Side-chain swaps in a nanobody against a flavin reductase like protein

The target is a flavin reductase like domain-containing protein from the Bacteroidota/Chlorobiota group.

Target sequence: MKRPWNIPDMPVYSLATYKNMLNMNICTYVTALSMKPKLYGVAVYHHTQTLENVQESEYAILQLLHPSQYALVNVLGKKSGKNYDKQAYLSKKDLLQLWNDYEILKNISACLLLKKISFQQTGDHVLYVWEVEKYVSFHSEVLTTSILSEKKIIRI

Starting nanobody, numbered sequentially rather than by an antibody scheme: QVQLVESGGGLVQAGGTLKLSCAASGSLSEFAVMAWYRQAPGKQRELVASIRGGGYTNYADSVKGRFTISKDNAENTLYLRMNSLKPEDTAVYYCKALSYRSGRRESYWGQGTQVTVSS

Predicted complex (target, then binder):
Amino acid sequence: MKRPWNIPDMPVYSLATYKNMLNMNICTYVTALSMKPKLYGVAVYHHTQTLENVQESEYAILQLLHPSQYALVNVLGKKSGKNYDKQAYLSKKDLLQLWNDYEILKNISACLLLKKISFQQTGDHVLYVWEVEKYVSFHSEVLTTSILSEKKIIRI
Amino acid sequence: QVQLVESGGGLVQAGGTLKLSCAASGSLSEFAVMAWYRQAPGKQRELVASIRGGGYTNYADSVKGRFTISKDNAENTLYLRMNSLKPEDTAVYYCKALSYRSGRRESYWGQGTQVTVSS
């Protein structure tokens, strides 16, 4: 029997951050918090380049990944931005495009331009509250934790 | 305040070559991305090519293999070399630079340079 927090199938996101250069992680601790204003909660793991970038950035882009992008999780989720140049990797593979003057992944299902509002320490993560400034949807299919498990990228 | 000035546009016959330049008033190392856009009469402005800090480039499908973006950090100049020009390449070409300093997105545009390709 799966533990309670592993039973739900969860969308898989990438948070793109832009402190002098692009970094992208993988996150699933993401939830809508409010409709008016439109707010999202995104928890960021301690000891990551993403946390350092978010601490000094006003904006980030939350990307909802497409099922075809499951293999990117091995790079974006399993390599540290502190000692691996994710911008160079993504650029070399021709995986980036410009959207509202931000570098984002090609072929994603959706993305949101997030403005940082507040934060709170939450165990081994920091919960950031973000206001959605702009958004776009490209596809309705989304990458999920069940797909990652089926592809043997994670174990549930 | 960053200024971008394009030059090198003009009239050229189909199949010809042009090299556009974009001189920046500051160091190119301050920009995360530099790019060329173009706008034909009655059309929306479109991305043609981009280059980022490590020298990695991206091209629109319509120009891939014919156009080359490059930069010279010593001369603070962005270039677009256009080979095998076609009448559909006729447009005003704009230089653009993007900065993410201190987590703030800032963008700068040049005034544009006209490229006209005759058949």

Every verdict on binding here is computed from the interface of a predicted structure, and nothing is measured.

The first candidate combines Y56M, Y100F and S102R. The binder's Tyr56, in CDR2, rests on target Ala88, Ser91 and Lys92. In CDR3, Tyr100 meets target Tyr18 and hydrogen-bonds to the Glu103 backbone, while Ser102 grazes target Asn20 and Glu56. By the model, binding is far less likely, and the start remains the baseline. No reliable pose emerges to show which swap is responsible.

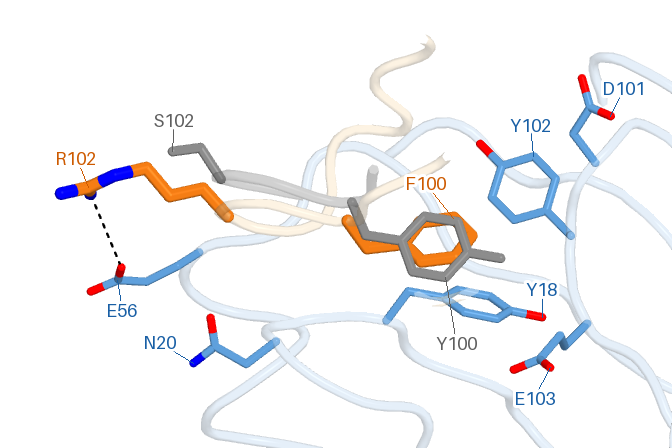
Y100F and S102R near target Tyr18, Asn20, Glu56 and Glu103, with old side chains gray, new ones orange and target residues blue. Each close-up shows one of several predicted models, with close polar atoms joined by dashes; the description keeps to bonds found in a majority of the models.

R52K changes a CDR2 arginine that lies against target Leu96 and forms a salt bridge with Glu103. This candidate is far less likely to bind, and the model cannot place it confidently. Since lysine keeps the charge, arginine's reach or its broad guanidinium group probably matters.

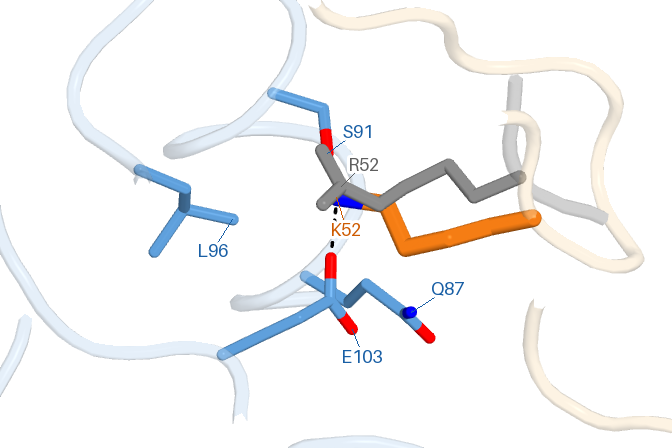
R52K beside target Leu96 and Glu103.

Next come L98E and S102Y. The binder's Leu98, in CDR3, contacts the target's own Leu98 and Asp101, whereas Ser102 is peripheral. The model finds binding less likely. The nanobody shifts its pose, and neither new residue holds a contact, perhaps because Asp101 repels the glutamate.

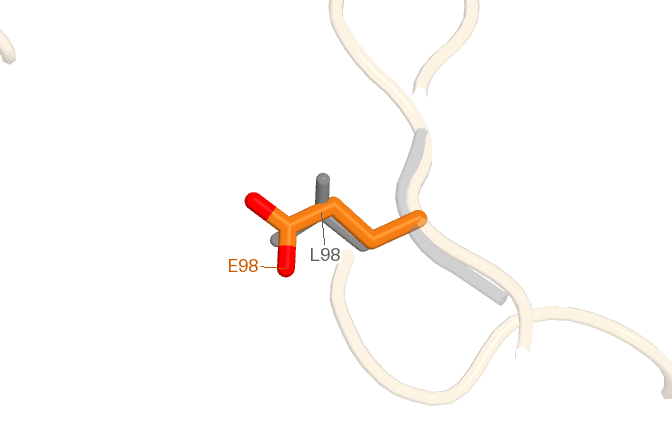
L98E, with the old binder laid onto the new pose.

E30S alters a CDR1 residue without stable contacts, and R105K a CDR3 arginine that lies on target Asp101 and Tyr102, salt-bridging the former. The pair is predicted more likely to bind and becomes the baseline. Lys105 keeps those contacts and adds hydrogen bonds to target Asn100 and Tyr102, while binder Tyr100, Ser102 and Arg104 newly engage target Tyr102, Glu58 and Tyr59, respectively. CDR3 seems better seated, though neither swap is tested alone.

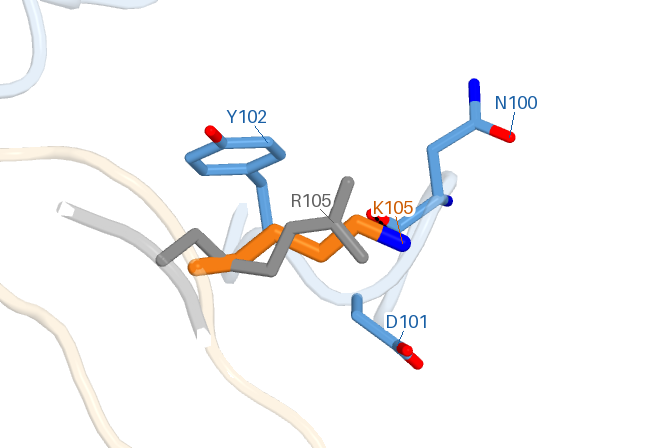
R105K beside target Asn100, Asp101 and Tyr102.

Y56S replaces the ring on the target helix around Ser91, and K105R returns arginine to the site beside target Asp101. Predicted binding becomes far less likely, with no dependable pose. Serine may cover too little of the helix, but the reversal could also contribute.

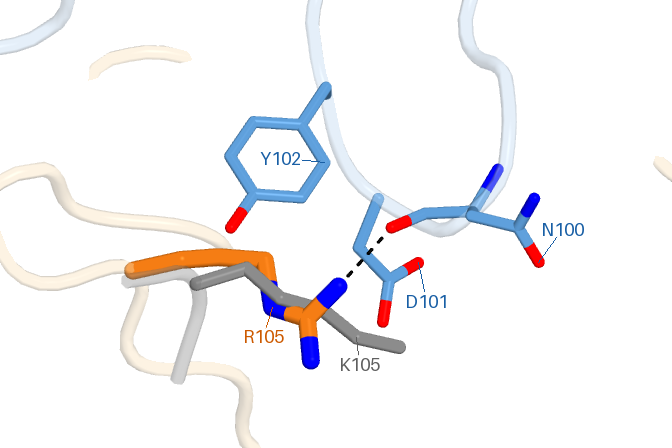
K105R near target Asn100, Asp101 and Tyr102.

S102K replaces a serine whose backbone pairs with that of target Glu58. The model rates this candidate more likely to bind, and it is carried forward. Lys102 keeps the pairing, adds another with target Tyr59 and leans on Glu58. A positive side chain plausibly suits this acidic loop.

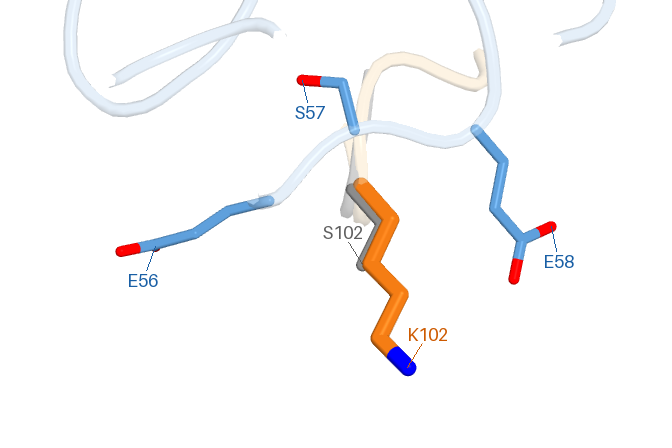
S102K alongside target Glu56, Ser57 and Glu58.

G53N changes a CDR2 glycine that skims target Gln87, and K105N the lysine paired with target Asp101. The modelled chance of binding is essentially unchanged, so the baseline stays. Asn53 remains marginal, and Asn105 loses the salt bridge but keeps the hydrogen bonds to target Asn100 and Tyr102. Charge at this position therefore appears dispensable.

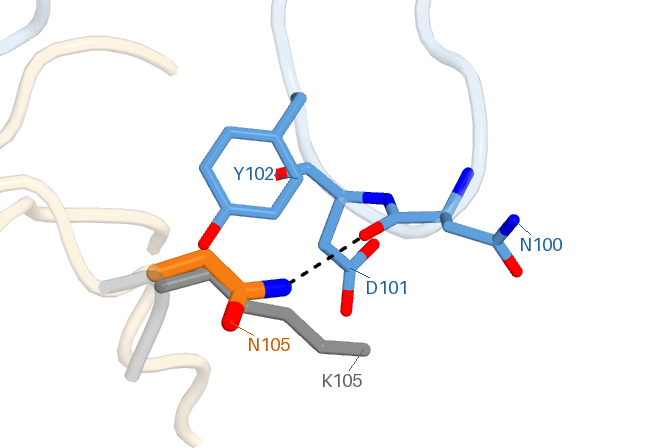
K105N with target Asn100, Asp101 and Tyr102.

K96P replaces the lysine at the base of CDR3, which also forms a salt bridge with target Asp101. The result is far less likely to bind, by the model, and has no convincing pose. The cause could be the lost charge pair, proline's constraint on the backbone, or both.

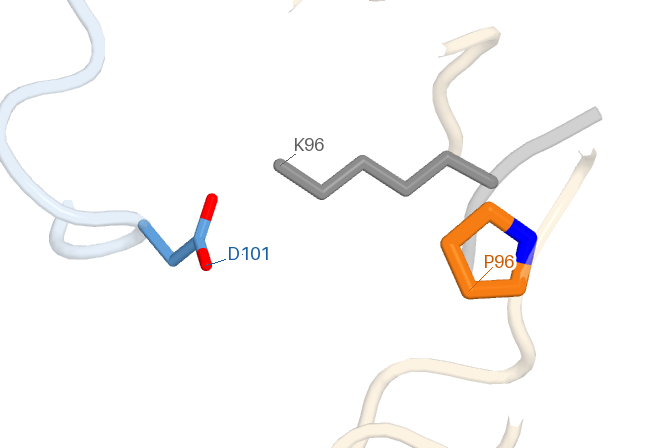
K96P beside target Asp101.

G53A and L98E alter the glycine near target Gln87 and the leucine against target Asp101. Binding is computed to be far less likely, and the placement is uncertain. Both candidates carrying Glu98 fare poorly, consistent with repulsion between acids, although each includes another swap.

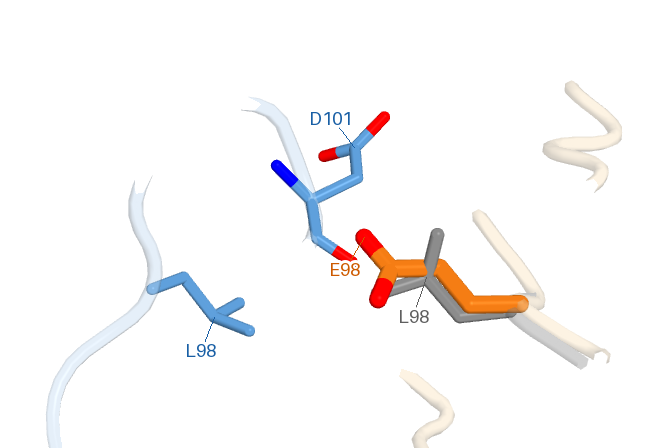
L98E near target Leu98 and Asp101, with the variant laid onto the earlier pose.

Y100F comes with K102G. The binder's Tyr100 now contacts target Tyr18 and Tyr102 and bonds to the backbone of Asp101 and Glu103, while Lys102 pairs with target Glu58 and Tyr59. The model judges binding far less likely and finds no firm pose. Phenylalanine lacks the hydrogen-bonding hydroxyl and glycine loosens a loop, so either might unsettle CDR3.

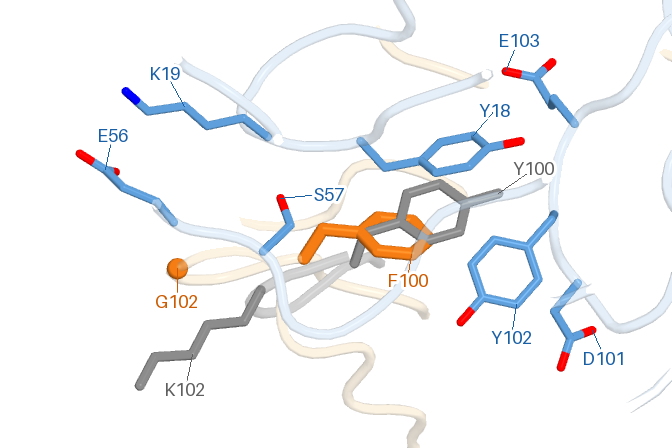
Y100F and K102G among target Tyr18, Glu56, Asp101, Tyr102 and Glu103.

R52L, G53L and Y56L put leucines into CDR2, where the old residues reach target Leu96, Glu103 and the helix from Gln87 to Lys92. This candidate is far less likely to bind in the prediction, which leaves its position unresolved. Losing Arg52 might suffice, given the result for R52K.

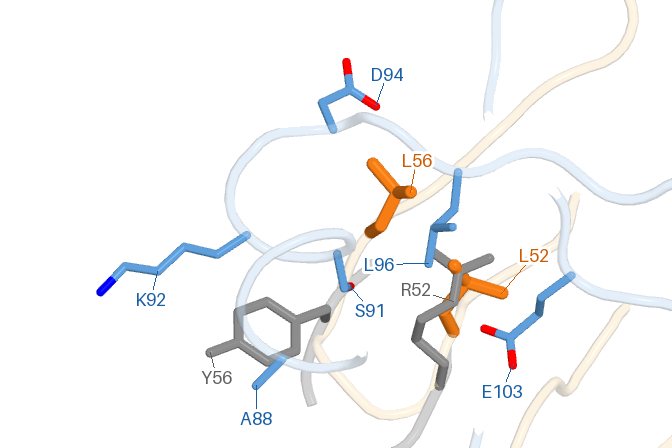
Y56L and R52L facing target Ser91, Lys92, Leu96 and Glu103.

G103L changes a CDR3 glycine that brushes target Tyr18, Ser57, Tyr59 and Tyr102, and R104K an arginine resting on Tyr59. The predicted likelihood of binding falls sharply, with no trustworthy pose. Leucine may crowd a narrow space, though the arginine's loss cannot be discounted.

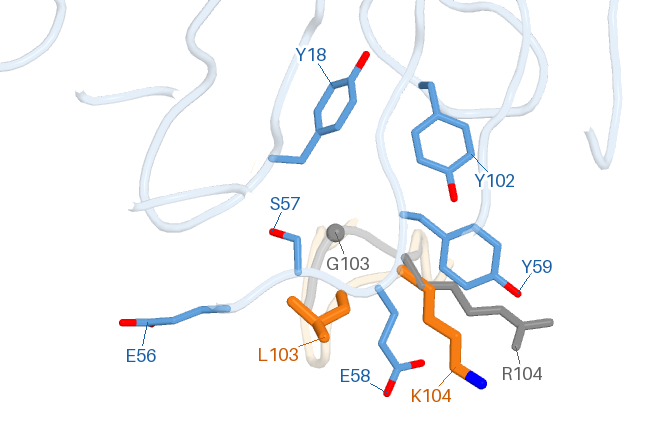
G103L and R104K near target Tyr18, Glu58, Tyr59 and Tyr102, with the variant laid onto the earlier pose.

Y56H, L98I and S107V alter the tyrosine on the target helix, the leucine against target Asp101 and a CDR3 serine hydrogen-bonded to that aspartate. By the model, this candidate is more likely to bind, and it becomes the baseline. His56 hydrogen-bonds to target Asp94 and the Ser91 backbone, Ile98 touches target Leu98 and Asp101, and Val107 sits against Asp101. Binder Tyr100 also gains target Asn20 and Met21. New polar bonds and snugger packing may both help, but the credit cannot be divided.

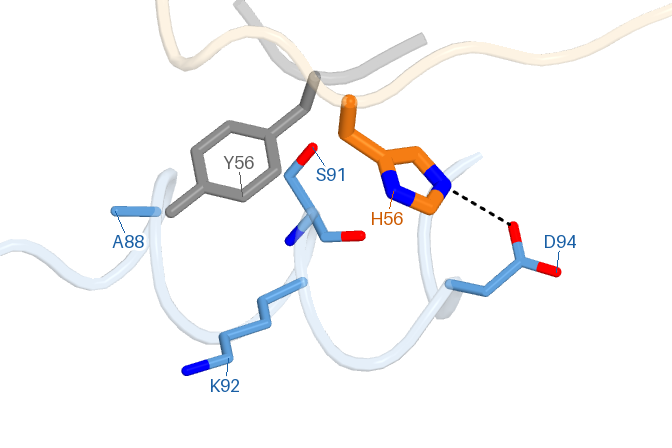
Y56H beside target Ala88, Ser91, Lys92 and Asp94.

V33N replaces a CDR1 valine lying on target Leu98 and Glu103, and K105V the lysine engaging target Asn100, Asp101 and Tyr102. Together they make binding far less likely in the model. Asn33 scarcely reaches Glu103, and Val105 loses both the salt bridge and the Asn100 hydrogen bond. As Asn105 managed without the bridge, the lost hydrogen bond or Val33's packing is the likelier cause.

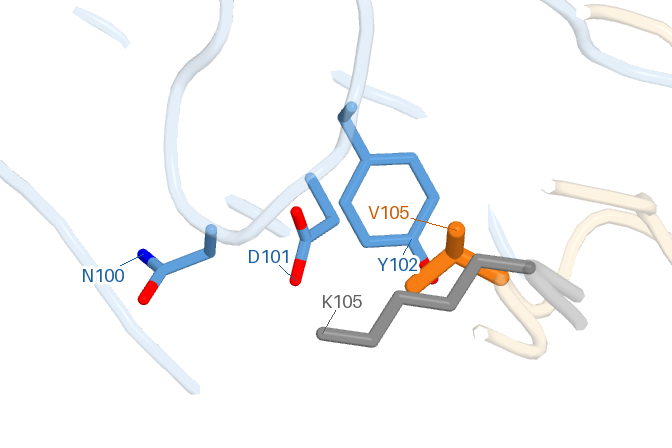
K105V next to target Asn100, Asp101 and Tyr102.

R52V, I98N and Y100Q change the arginine paired with target Glu103, the isoleucine on target Leu98 and the tyrosine spanning target Tyr18 and Tyr102. The model considers this candidate far less likely to bind and gives no secure placement. Removing a salt bridge, nonpolar packing and an aromatic ring together probably leaves too little support.

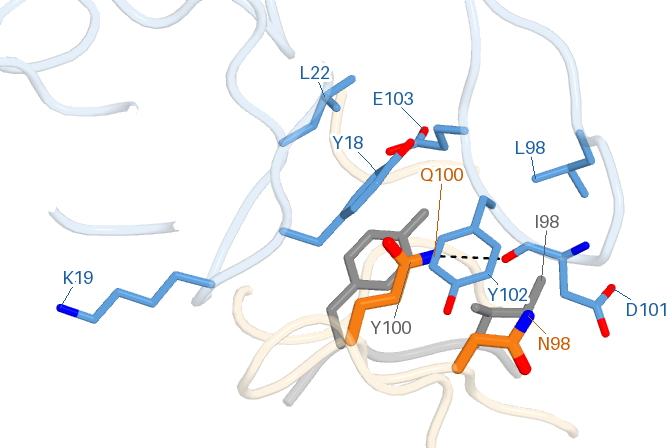
Y100Q and I98N among target Tyr18, Leu98, Asp101, Tyr102 and Glu103.

G103S alters a glycine now paired with the backbone of target Tyr18, and K105R the lysine at target Asp101. Binding is far less likely, by the model. Ser103 pairs with target Glu58 instead, binder Lys102 loses its backbone bonds, and neither Arg104 nor Arg105 forms a salt bridge. The loop appears to slip out of register, through either swap or both.

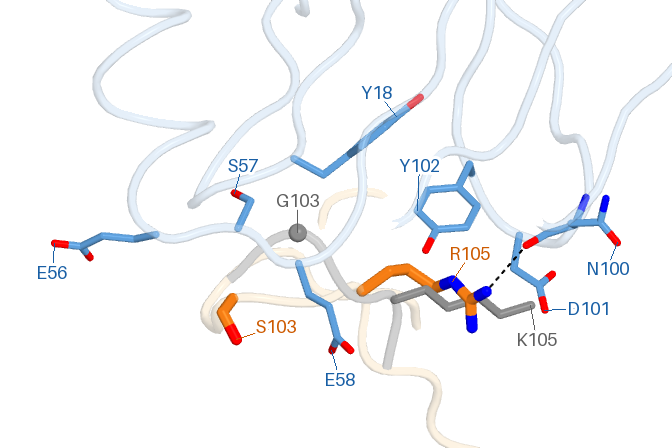
K105R and G103S with target Tyr18, Glu58, Asn100, Asp101 and Tyr102.

K96N and K102T replace the lysine salt-bridged to target Asp101 and the one paired with the backbone of target Lys19 and Glu58. The candidate is predicted far less likely to bind and lacks a reliable pose. The result echoes K96P without a proline, suggesting that Lys96's charge matters, although Thr102 may share the blame.

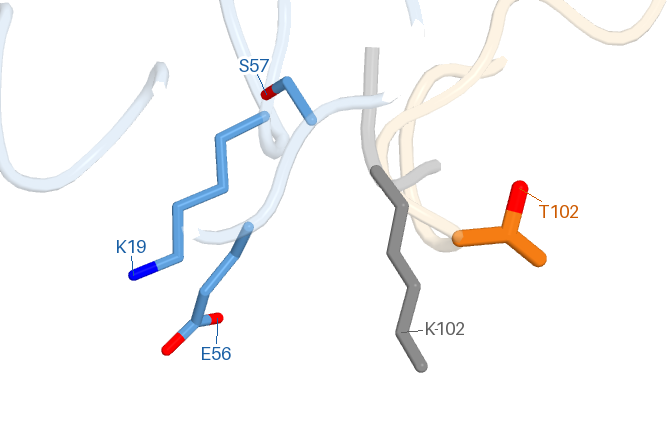
K102T near target Lys19, Glu56 and Ser57, with the variant laid onto the earlier pose.

The best design overall carries E30S, Y56H, L98I, S102K, R105K and S107V. By the model, it is far more likely to bind than the start, and its interface is predicted with confidence.

Final sequence: QVQLVESGGGLVQAGGTLKLSCAASGSLSSFAVMAWYRQAPGKQRELVASIRGGGHTNYADSVKGRFTISKDNAENTLYLRMNSLKPEDTAVYYCKAISYRKGRKEVYWGQGTQVTVSS

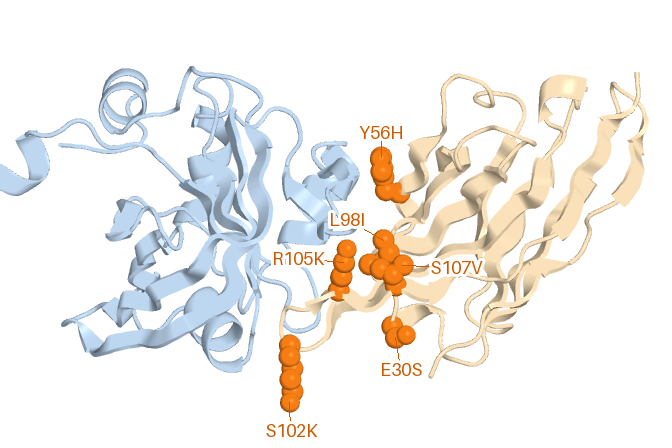
The final complex, with the target pale blue, the binder pale orange and side chains that differ from the start as orange spheres.

The predictions favor a binder that meets this target's acids with well-placed positive charges: Arg52 at target Glu103, Lys96 and Lys105 at Asp101, and Lys102 and Arg104 near Glu58. Single swaps support Arg52, Lys96 and Lys102 most directly, while position 105 also accepts a hydrogen-bonding asparagine. Nonpolar Val33 and Ile98 cover target Leu98, Tyr100 spans target Tyr18 and Tyr102, and His56 offers a polar ring to target Ser91 and Asp94.

The predictions disfavor even lysine at binder position 52, as well as proline at 96. Less directly, combined swaps argue against an acid at 98, a polar residue at 33, replacing Tyr100, or adding a side chain at Gly103, where CDR3 pairs with the target's backbone.